The target is a nucleotidyltransferase domain-containing protein from Bacillota, possibly a single domain of it.

Target sequence: MGQYQQKTPEFLIEYVKRISTILQDDFIAAKLYGSFARGEQTDDSDIDIVIFTKKTQDQYISLMKKIVDVTMEYNDKYNVWISPVFQNYELFKQREKIVPYYQNIQKEGIRIG

Starting antibody Fv, with heavy (HC) and light (LC) chains each numbered sequentially: VH: DVQLQESGPSLVKPSQTLSLTCSVTGDLVRKRKWSWIRKFPGNRLEYMGYVSYGGDTYYNPSLKSRISITRDTSKNQYYLDLNSVTTEDTATYYCANRRLIYWGQGTLVTVSA VL: DIVLTQSPATLSVTPGNSVSLSCRASQSVDFNLHWYQQKSHESPRLLIKFFTSKESGIPSRFSGSGSGTDFTLSINSVETEDFGMYFCQQNYGGQRTFGGGTKLEIK

This is the structural model for those sequences.
């Protein structure tokens, strides 16, 4: 009986560091979720990442192009499909026990930054 | 390169089942998620659903009671069945990969008495 | 459901002029807005992924911009091969919907 072990690829940790540098003090944490967090990924799977921030998503409008540029840099280099979602942390904490999407992140999410 | 080709009847009578085949070359149906999309007269596109490598499906809620997407991994094909069609189902039907990057050429299906 | 509203429905342009096509989402889709071109007798072609990133092989005259709910596809100096339909498409939260399309035609 073996224990299933999931290793987070190093390029994802580097990617999140790049995003945290763009967000500076507004960055709180990042979690991997979905098939990659469950160890069920294939080479066709999206890499689902939630990035928790202090501000609302519409407050990051001026940074969105820079974030997409970094995301595409890693997607192109590693031939993957990173799919980031920005989430206000306080709103997430208020609703994590009642919104199914947030419950799944809480249940299966793996901290990567 | 991945190539997809739709095949099936061009004319279907109302109340019958519309059945289409997508033949895939350059990739394995068992390893990816594969989609069906349709374009109505007047150029409106509708995402219909996908089948995944495990056989799981996602269906557009507007079609859920009528749609079935299946696969035959030994033939490297996947299929659309749309039950109880009406003239409103007249459209060009496309198969595509999950990310909608590789598309078939499309096949016009007319539903008419 | 997330509704994508494209405007104008039809845009007539003389080759050489520049145009902008609008796509508005009924709620934020973050980065998950993509643009497709469909010429007559062809299947849809991905132009721009994640609202601003050009797909490989797409001419430099195409660009995407926007944020959250309001997105723009720009074509600088339209060429005759650019005429056809343009669709926006979103993937936010696993839901996949298309806008109603903009027809780009010769003036």
């Amino acid at each position: 009986m073996g224990q299933y072990q999931q290793k987070t690829p190093e390029f994802l940790i580097e990617y999140v560091k790049r995003i945290s540098t763009i967000l500076q003090d507004d960055f709180i944490a990042a979690k991997l979720y979905g098939s990659f967090a469950r160890g069920e990924q294939t080479d066709d799977s999206d890499i689902d990442i939630v990035i928790f921030t202090k501000k609302t998503q519409d407050q990051y409008i001026s940074l969105m192009k820079k974030i997409v540029d970094v995301t595409m840099e890693y997607n192109d280099k590693y031939n993957v499909w990173i799919s980031p979602v920005f989430q206000n942390y306080e709103l997430f904490k208020q609703r994590e026990k009642i919104v199914p999407y947030y419950q799944n992140i809480q249940k299966e999410g793996i901290r990567i930054g | 390169d991945v190539q997809l080709q739709e095949s099936g009847p061009s004319l279907v009578k109302p109340s019958q089942t519309l059945s289409l085949t997508c033949s895939v070359t350059g990739d394995l149906v068992r390893k990816r998620k594969w989609s069906w999309i349709r374009k109505f007269p007047g150029n409106r596109l509708e995402y219909m659903g996908y089948v995944s490598y495990g056989g799981d499906t996602y269906y557009n809620p507007s079609l859920k009671s009528r749609i079935s997407i299946t696969r035959d991994t030994s033939k490297n094909q996947y299929y659309l069945d749309l039950n109880s069609v009406t003239t409103e189902d007249t459209a060009t039907y496309y198969c595509a990969n999950r990310r909608l990057i590789y598309w078939g050429q499309g096949t016009l299906v007319t539903v008419s008495a | 459901d997330i509704v994508l509203t494209q405007s104008p429905a039809t845009l007539s342009v003389t080759p050489g002029n520049s145009v902008s096509l609008s796509c508005r989402a009924s709620q934020s889709v973050d980065f998950n807005l993509h643009w497709y071109q469909q010429k007559s007798h062809e299947s849809p072609r991905l132009l721009i992924k994640f609202f601003t990133s050009k797909e490989s092989g797409i001419p430099s005259r195409f660009s995407g911009s926007g944020s959250g709910t309001d997105f723009t596809l720009s074509i600088n100096s339209v060429e005759t091969e650019d005429f056809g339909m343009y669709f926006c498409q979103q993937n936010y939260g696993g839901q996949r919907t298309f806008g109603g399309g903009t027809k780009l035609e010769i003036k």

All structures and outcomes here come from computational prediction, and none has been tested experimentally.

## Step 1: LC position 30

What does LC D30Q do, given that this CDR-L1 aspartate only grazes target Gln57, Val85 and Phe86?

Predicted affinity increases greatly, and the mutation is kept. The glutamine rests against Val85 and hydrogen-bonds to the backbone of Phe86. A longer, neutral side chain probably reaches this strand more easily and costs less to bury.

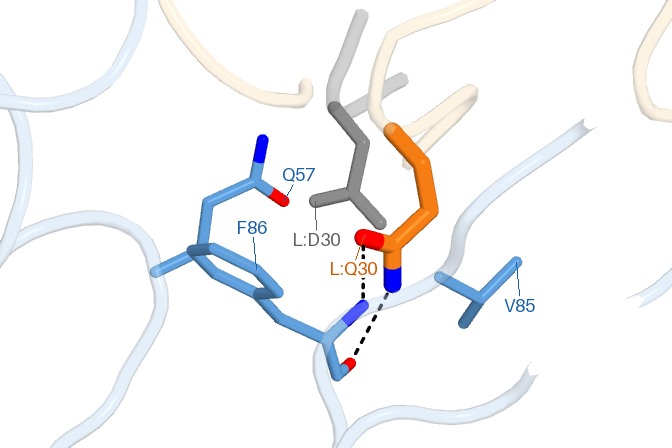
LC D30Q beside target Gln57, Val85 and Phe86, with the old side chain gray, the new one orange and target residues blue. Each close-up shows one of several predicted models, with close polar atoms joined by dashes; some don't hold up in repeat predictions, and the text doesn't count them.

## Step 2: HC position 32

HC Arg32, in CDR-H1, lies against target Asp44. What happens with HC R32L?

The design ranks about the same, so the arginine stays. Leucine also touches Asp44, while HC Lys31 gains a salt bridge to target Asp43. The neighbor may supply the charge this acidic loop needs.

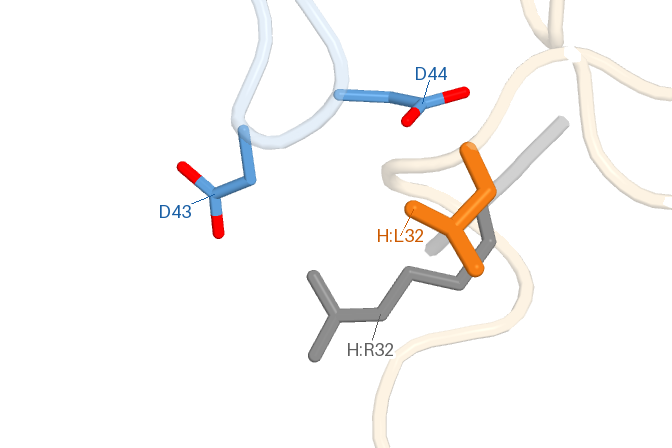
HC R32L with target Asp43 and Asp44.

## Step 3: HC position 99

How does HC R99M fare? This CDR-H3 arginine forms salt bridges with target Asp44 and Asp46, hydrogen-bonds to the Asp44 backbone and leans on Trp81.

It gives a poorer predicted binder and is dropped. Methionine retains only the Trp81 contact, which suggests that the nearby aspartates need a polar partner here.

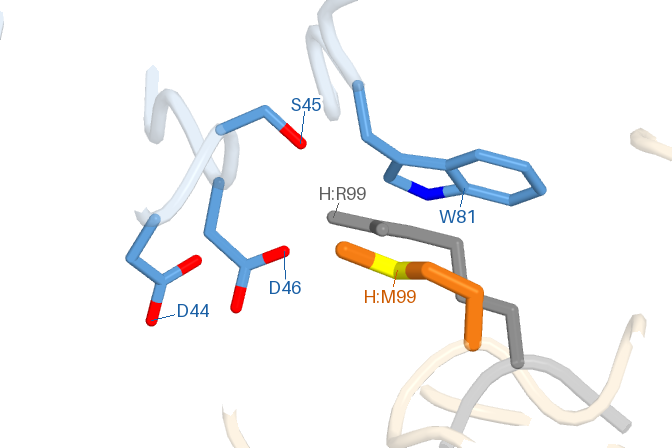
HC R99M with target Asp44, Asp46 and Trp81.

## Step 4: HC 53 with LC 31 and 32

What comes of HC Y53I + LC F31V + LC N32L? HC Tyr53 hydrogen-bonds to target Thr42 and touches Asp44, LC Phe31 covers Met64, Ile67, Val68, Pro84 and Phe86, and LC Asn32 brushes Ser83.

Together they are expected to enhance affinity, and all are carried forward. HC Ile53 touches Thr42, LC Val31 meets Val68 and Pro84, and LC Leu32 sits loosely by Ser83 and Val85. The contacts mostly shrink, so they neither explain the gain nor single out a mutation.

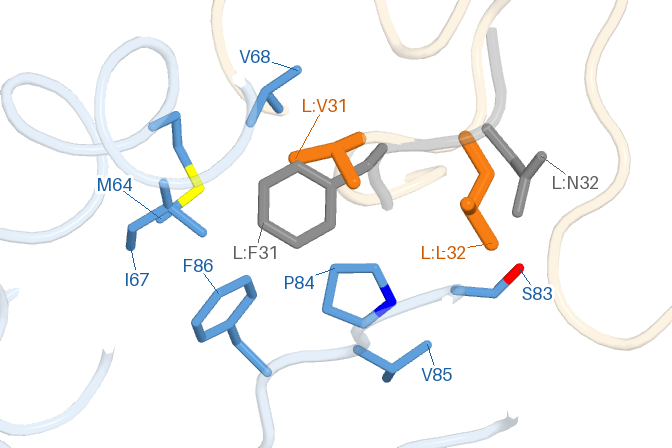
LC F31V + LC N32L with target Met64, Val68, Ser83, Pro84 and Val85.

## Step 5: LC position 50

LC Phe50, in CDR-L2, nestles among target Val68, Met72 and Trp81. What is the effect of LC F50V?

Predicted affinity falls sharply, and phenylalanine is retained. The complex can no longer be modelled reliably. Valine is probably too short to span the hydrophobic surface between the target's helix and strand.

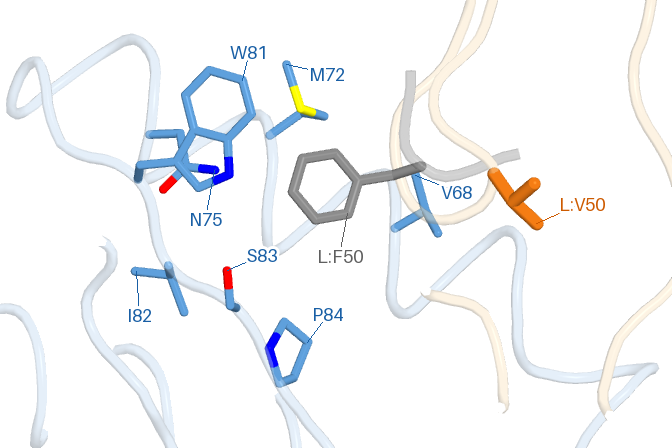
LC F50V with target Val68, Met72 and Trp81.

## Step 6: LC 31, 52 and 92

How does LC V31L + LC T52M + LC Y92N compare with the best design so far? Val31 touches target Val68 and Pro84, Thr52 touches Lys65 and Val68, and Tyr92 touches Val85.

It ranks worse and is set aside. LC Leu31 shifts to Met64, LC Met52 keeps the threonine's partners, and LC Asn92 hardly reaches Val85. LC Phe50 also loses Val68, so looser hydrophobic packing may be responsible.

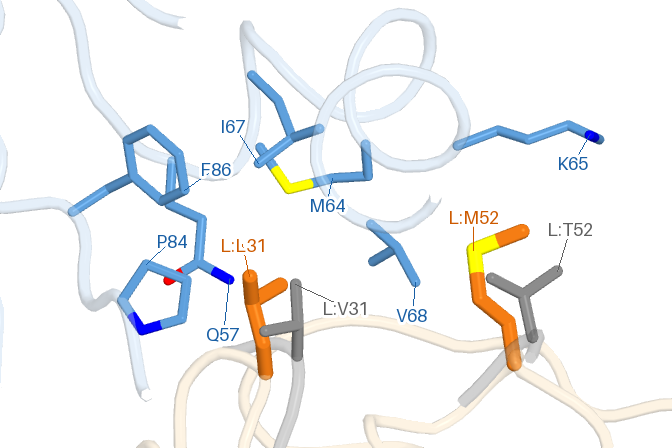
LC V31L + LC T52M with target Met64, Lys65, Val68 and Pro84.

## Step 7: LC position 52

What about LC T52S alone, which removes a methyl group from a residue touching target Lys65 and Val68?

Predicted affinity is essentially unchanged, and threonine remains. Serine makes only faint contact with both residues, implying that this methyl group contributes little.

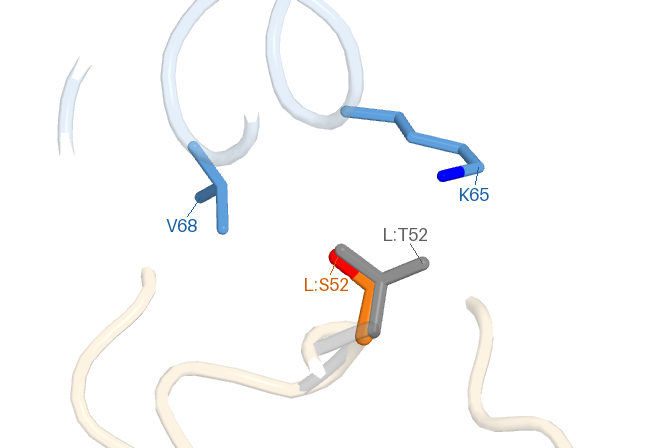
LC T52S with target Lys65 and Val68.

## Step 8: HC position 54

HC Gly54, in CDR-H2, has no lasting contact with the target. What does HC G54R change?

The ranking holds level, and the mutation is not adopted. The arginine forms a salt bridge with target Glu40, but HC Arg98 loses its bridge to Asp46. One may offset the other, and exposed ion pairs often add little.

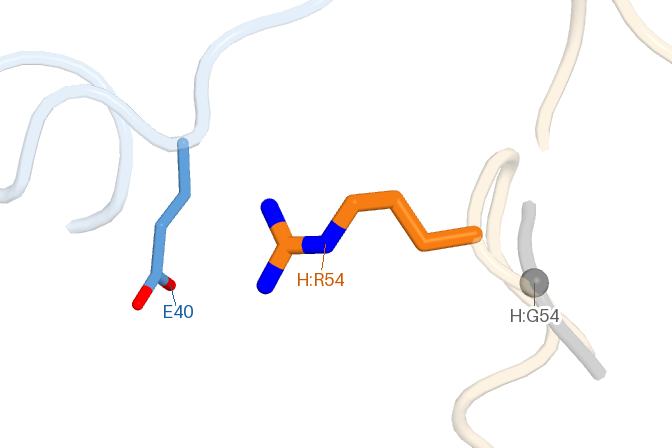
HC G54R with target Glu40.

## Step 9: LC 31, 32 and 50

What follows from LC V31I + LC L32T + LC F50G? Val31 meets target Val68 and Pro84, Leu32 skims Ser83 and Val85, and Phe50 contacts Val68, Met72 and Trp81.

The result is a much poorer predicted binder and is discarded. The antibody shifts position, with LC Ile31 adding target Thr71, LC Thr32 skimming Ser83 and LC Gly50 scarcely touching anything. New salt bridges to target Asp76 apparently cannot compensate. Losing the ring is a likely cause, as in step 5.

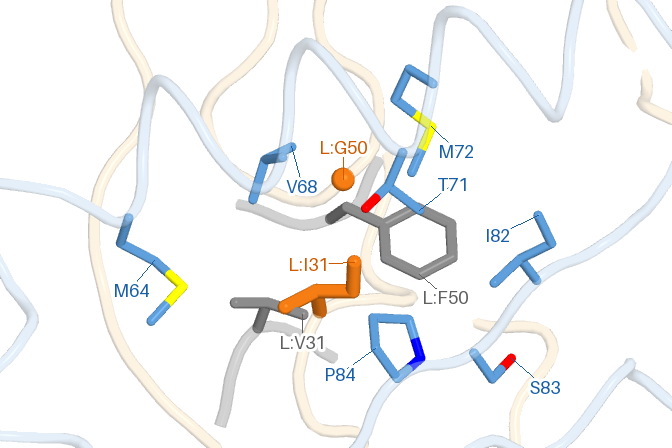
LC V31I + LC F50G with target Val68, Thr71, Met72 and Pro84.

## Step 10: LC 30, 31 and 50

Where does LC Q30E + LC V31M + LC F50W lead? Gln30 engages target Val85 and Phe86, Val31 touches Val68 and Pro84, and Phe50 sits against Val68, Met72 and Trp81.

Predicted affinity decreases steeply, so none is kept. Yet LC Glu30 preserves the Phe86 backbone hydrogen bond, LC Met31 spreads to Met64, Ile67 and Phe86, and LC Trp50 adds Thr71, Ile82, Ser83 and Pro84. Crowding or a partly buried charge could outweigh the wider contact.

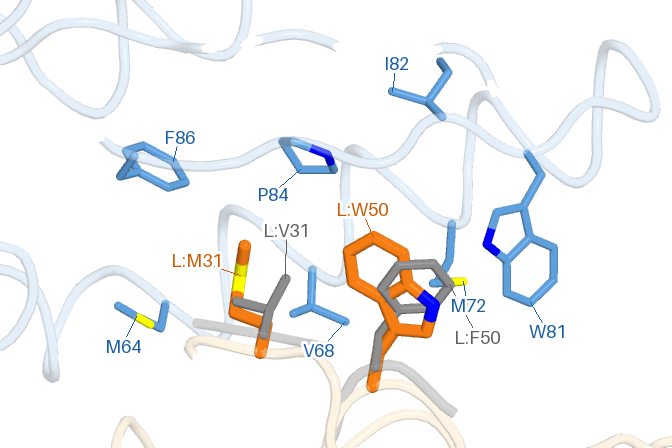
LC F50W + LC V31M with target Met64, Val68, Met72, Trp81 and Pro84.

## Step 11: HC 99 with LC 31 and 50

How does HC R99T + LC V31L + LC F50W perform? HC Arg99 engages target Asp44, Asp46 and Trp81, while LC Val31 and LC Phe50 share Val68 and reach Pro84 and Met72 respectively.

It ranks far worse and is abandoned. No dependable arrangement of the complex emerges, so contacts offer no explanation. LC Trp50 is shared with step 10 but is never tested alone.

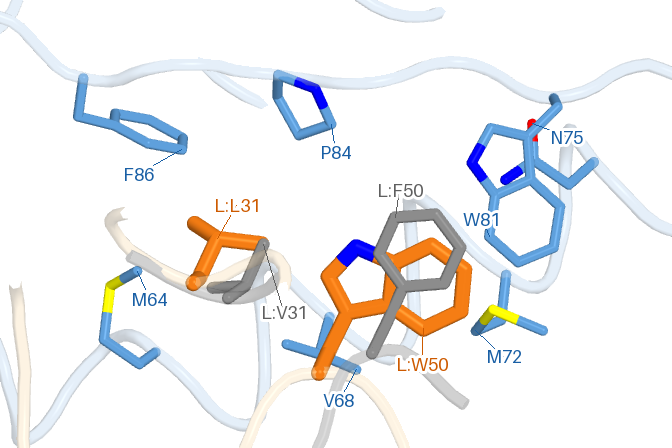
LC F50W + LC V31L with target Val68, Met72, Trp81 and Pro84.

## Step 12: LC 51, 53 and 92

On the LC, Phe51 touches target Met64 and Val68, Ser53 touches Met72, and Tyr92 touches Val85. What does LC F51H + LC S53P + LC Y92F bring?

The set is expected to reduce affinity and is left behind. LC Pro53 touches Val68 and Met72, and LC Phe92 keeps Val85, but LC His51 makes no steady contact and LC Phe50 loses Val68. A weaker hold on the helix is a plausible reason.

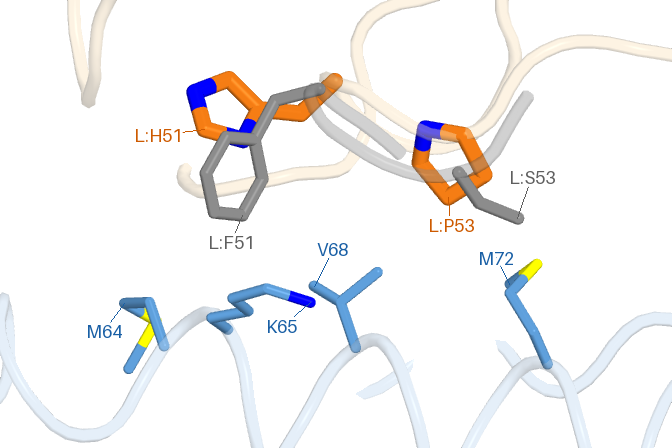
LC S53P + LC F51H with target Met64, Val68 and Met72.

## Step 13: HC 99 with LC 31 and 49

What is the result of HC R99N + LC V31M + LC K49Y? HC Arg99 contacts target Asp44, Asp46 and Trp81, LC Val31 contacts Val68 and Pro84, and framework residue LC Lys49 lies along Met72 and Trp81.

Predicted affinity drops substantially, and the set is rejected. HC Asn99 hydrogen-bonds to Asp46, LC Met31 adds Met64, and LC Tyr49 keeps the lysine's partners. Backbone hydrogen bonds involving target Asp44 disappear, though no single mutation can be blamed.

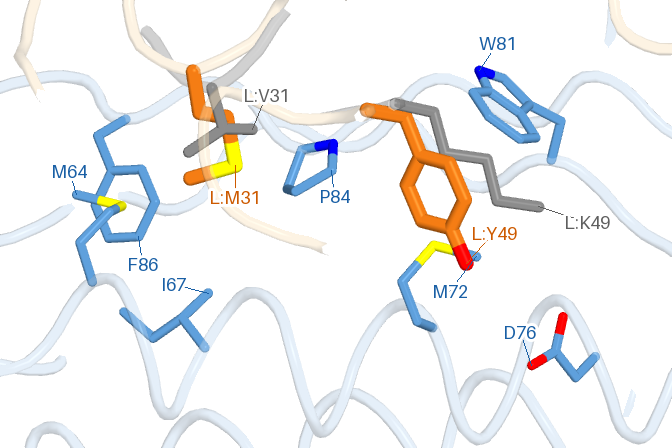
LC V31M + LC K49Y with target Met64, Met72, Trp81 and Pro84.

## Step 14: LC position 49

What does LC K49F do by itself, replacing the lysine beside target Met72 and Trp81?

It makes a far poorer predicted binder, so lysine stays. Phenylalanine touches the same residues, but LC Thr52 loses target Lys65 and LC Ser53 loses Met72. A rigid ring may disturb CDR-L2 where a slender, flexible chain fits.

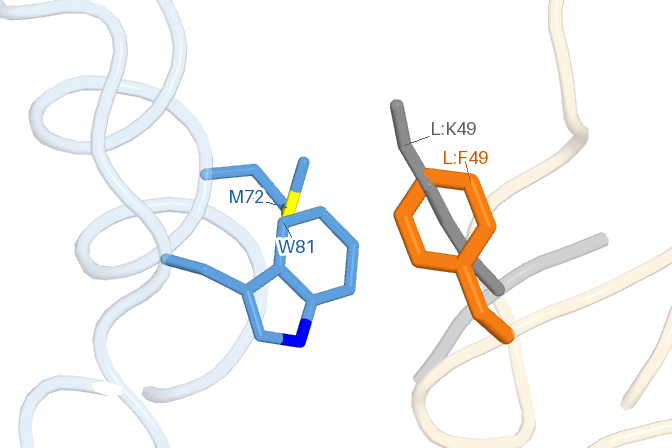
LC K49F with target Met72 and Trp81.

## Step 15: HC position 99

HC Arg99 bridges to target Asp46, hydrogen-bonds to the Asp44 backbone and rests on Trp81. How does HC R99Q compare?

Predicted affinity increases, and this becomes the best design so far. Glutamine hydrogen-bonds to Asp46 and keeps Trp81, while HC Lys31 and HC Arg32 engage target Asp43. Taken with the methionine result, this suggests that hydrogen bonding matters more here than positive charge.

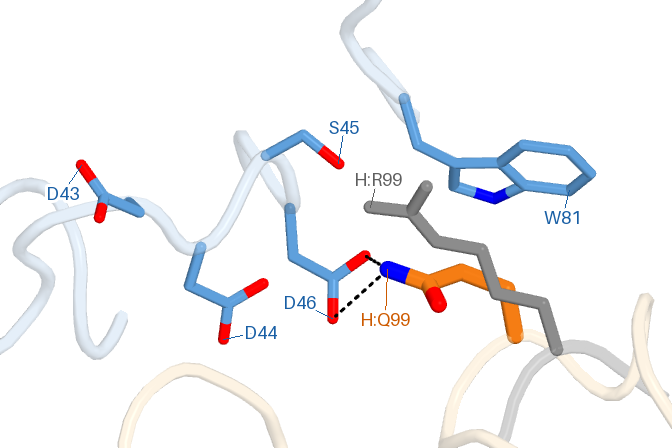
HC R99Q with target Asp43, Asp44, Asp46 and Trp81.

## Step 16: LC 32, 49 and 92

What happens with LC L32F + LC K49R + LC Y92T? Leu32 contacts target Ser83, Lys49 contacts Met72 and Trp81, and Tyr92 contacts Val85.

The design ranks much worse and is not pursued. LC Phe32 adds Pro84 and Val85, and LC Arg49 gains a salt bridge to Asp76. However, LC Thr92 loses touch with the target, and HC Lys31 and HC Arg32 release Asp43. These losses may outweigh the gains.

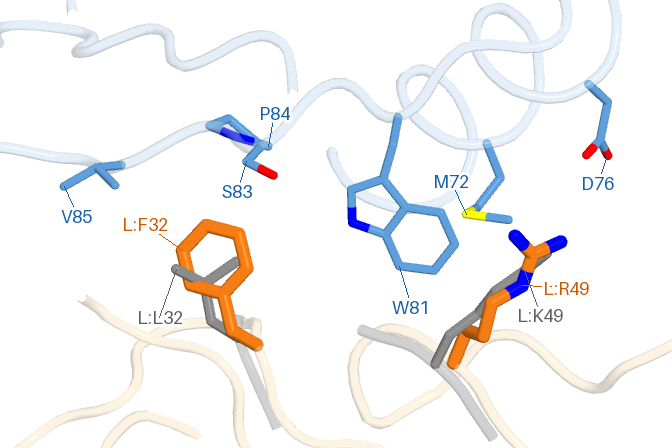
LC K49R + LC L32F with target Met72, Asp76, Trp81, Ser83 and Val85.

## Step 17: HC 32 and 98 with LC 30

How does HC R32K + HC R98Y + LC Q30W fare? HC Arg32 hydrogen-bonds to the target's Asp43 backbone, HC Arg98 grazes Asp46, and LC Gln30 touches Gln57, Val85 and Phe86, bonding to the Phe86 backbone.

It is a better predicted binder, and all three mutations are kept. HC Lys32 only brushes Asp43, HC Tyr98 settles against Asp46, and LC Trp30 trades the hydrogen bond for added contact with Tyr60 and Met64. LC Ser28 and LC Tyr92 gain hydrogen bonds to target Gln57. Broader packing may explain the gain, though no mutation is isolated.

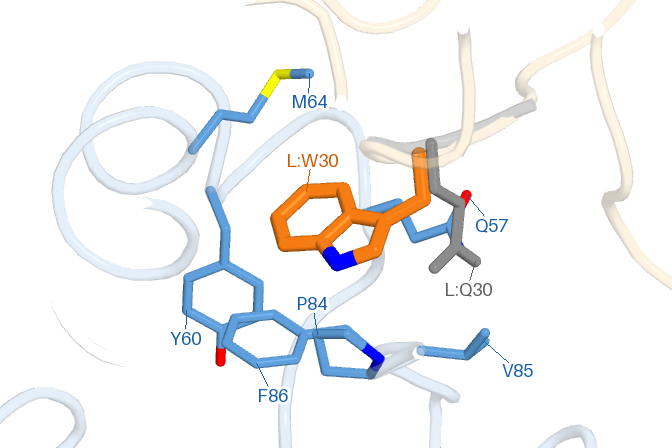
LC Q30W with target Gln57, Tyr60, Met64, Val85 and Phe86.

## Step 18: LC 32, 50 and 53

What comes of LC L32M + LC F50Y + LC S53D? Leu32 touches target Ser83, Phe50 touches Val68, Met72, Trp81 and Ser83, and Ser53 touches Met72.

The combination is expected to reduce affinity markedly and is dropped. LC Met32 adds Pro84, LC Tyr50 hydrogen-bonds to Trp81 and the Ile82 backbone, and LC Asp53 stays beside Met72. Placing a hydroxyl and a charge against hydrophobic surface may cost more than the new bonds repay.

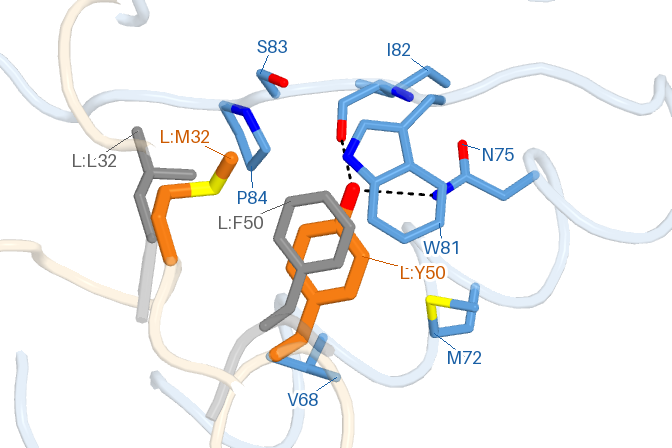
LC F50Y + LC L32M with target Val68, Met72, Trp81, Ile82 and Pro84.

## The resulting design

The best design overall comes from step 17. It ranks far better than the start and has a confidently modelled interface. It carries HC R32K + Y53I + R98Y + R99Q and LC D30W + F31V + N32L.

Final sequence: VH: DVQLQESGPSLVKPSQTLSLTCSVTGDLVRKKKWSWIRKFPGNRLEYMGYVSIGGDTYYNPSLKSRISITRDTSKNQYYLDLNSVTTEDTATYYCANYQLIYWGQGTLVTVSA VL: DIVLTQSPATLSVTPGNSVSLSCRASQSVWVLLHWYQQKSHESPRLLIKFFTSKESGIPSRFSGSGSGTDFTLSINSVETEDFGMYFCQQNYGGQRTFGGGTKLEIK

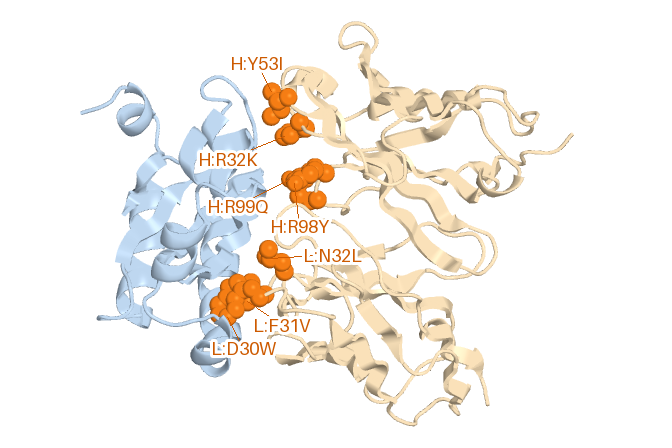
The whole final complex, with the target pale blue, the binder pale orange and side chains that differ from the start as orange spheres.

## What this target wants

The predictions favor a largely hydrophobic LC surface against target Met64, Val68, Met72, Trp81 and the strand running to Phe86. LC Phe50 appears central, since valine alone is very costly and every combination containing glycine, tryptophan or tyrosine there ranks far worse. Beside it, they favor flexible LC Lys49 and hydrophobic LC Phe51. At LC 30, a longer neutral residue is preferred to aspartate, with tryptophan in the best combination. That combination also has compact LC Val31, LC Leu32, and LC Tyr92 against target Gln57 and Val85.

The HC meets target Asp43, Asp44 and Asp46. Here the predictions favor glutamine at HC 99, which can both hydrogen-bond and lie against target Trp81. HC Lys31 and HC Lys33 supply nearby positive charge, and HC Tyr98 rests on target Asp46. HC 32, HC 54 and LC 52 tolerate the single mutations tried.

The predictions argue against replacing LC Phe50, putting a ring at LC 49 or leaving HC 99 nonpolar. Extra contacts and salt bridges do not by themselves mean higher predicted affinity.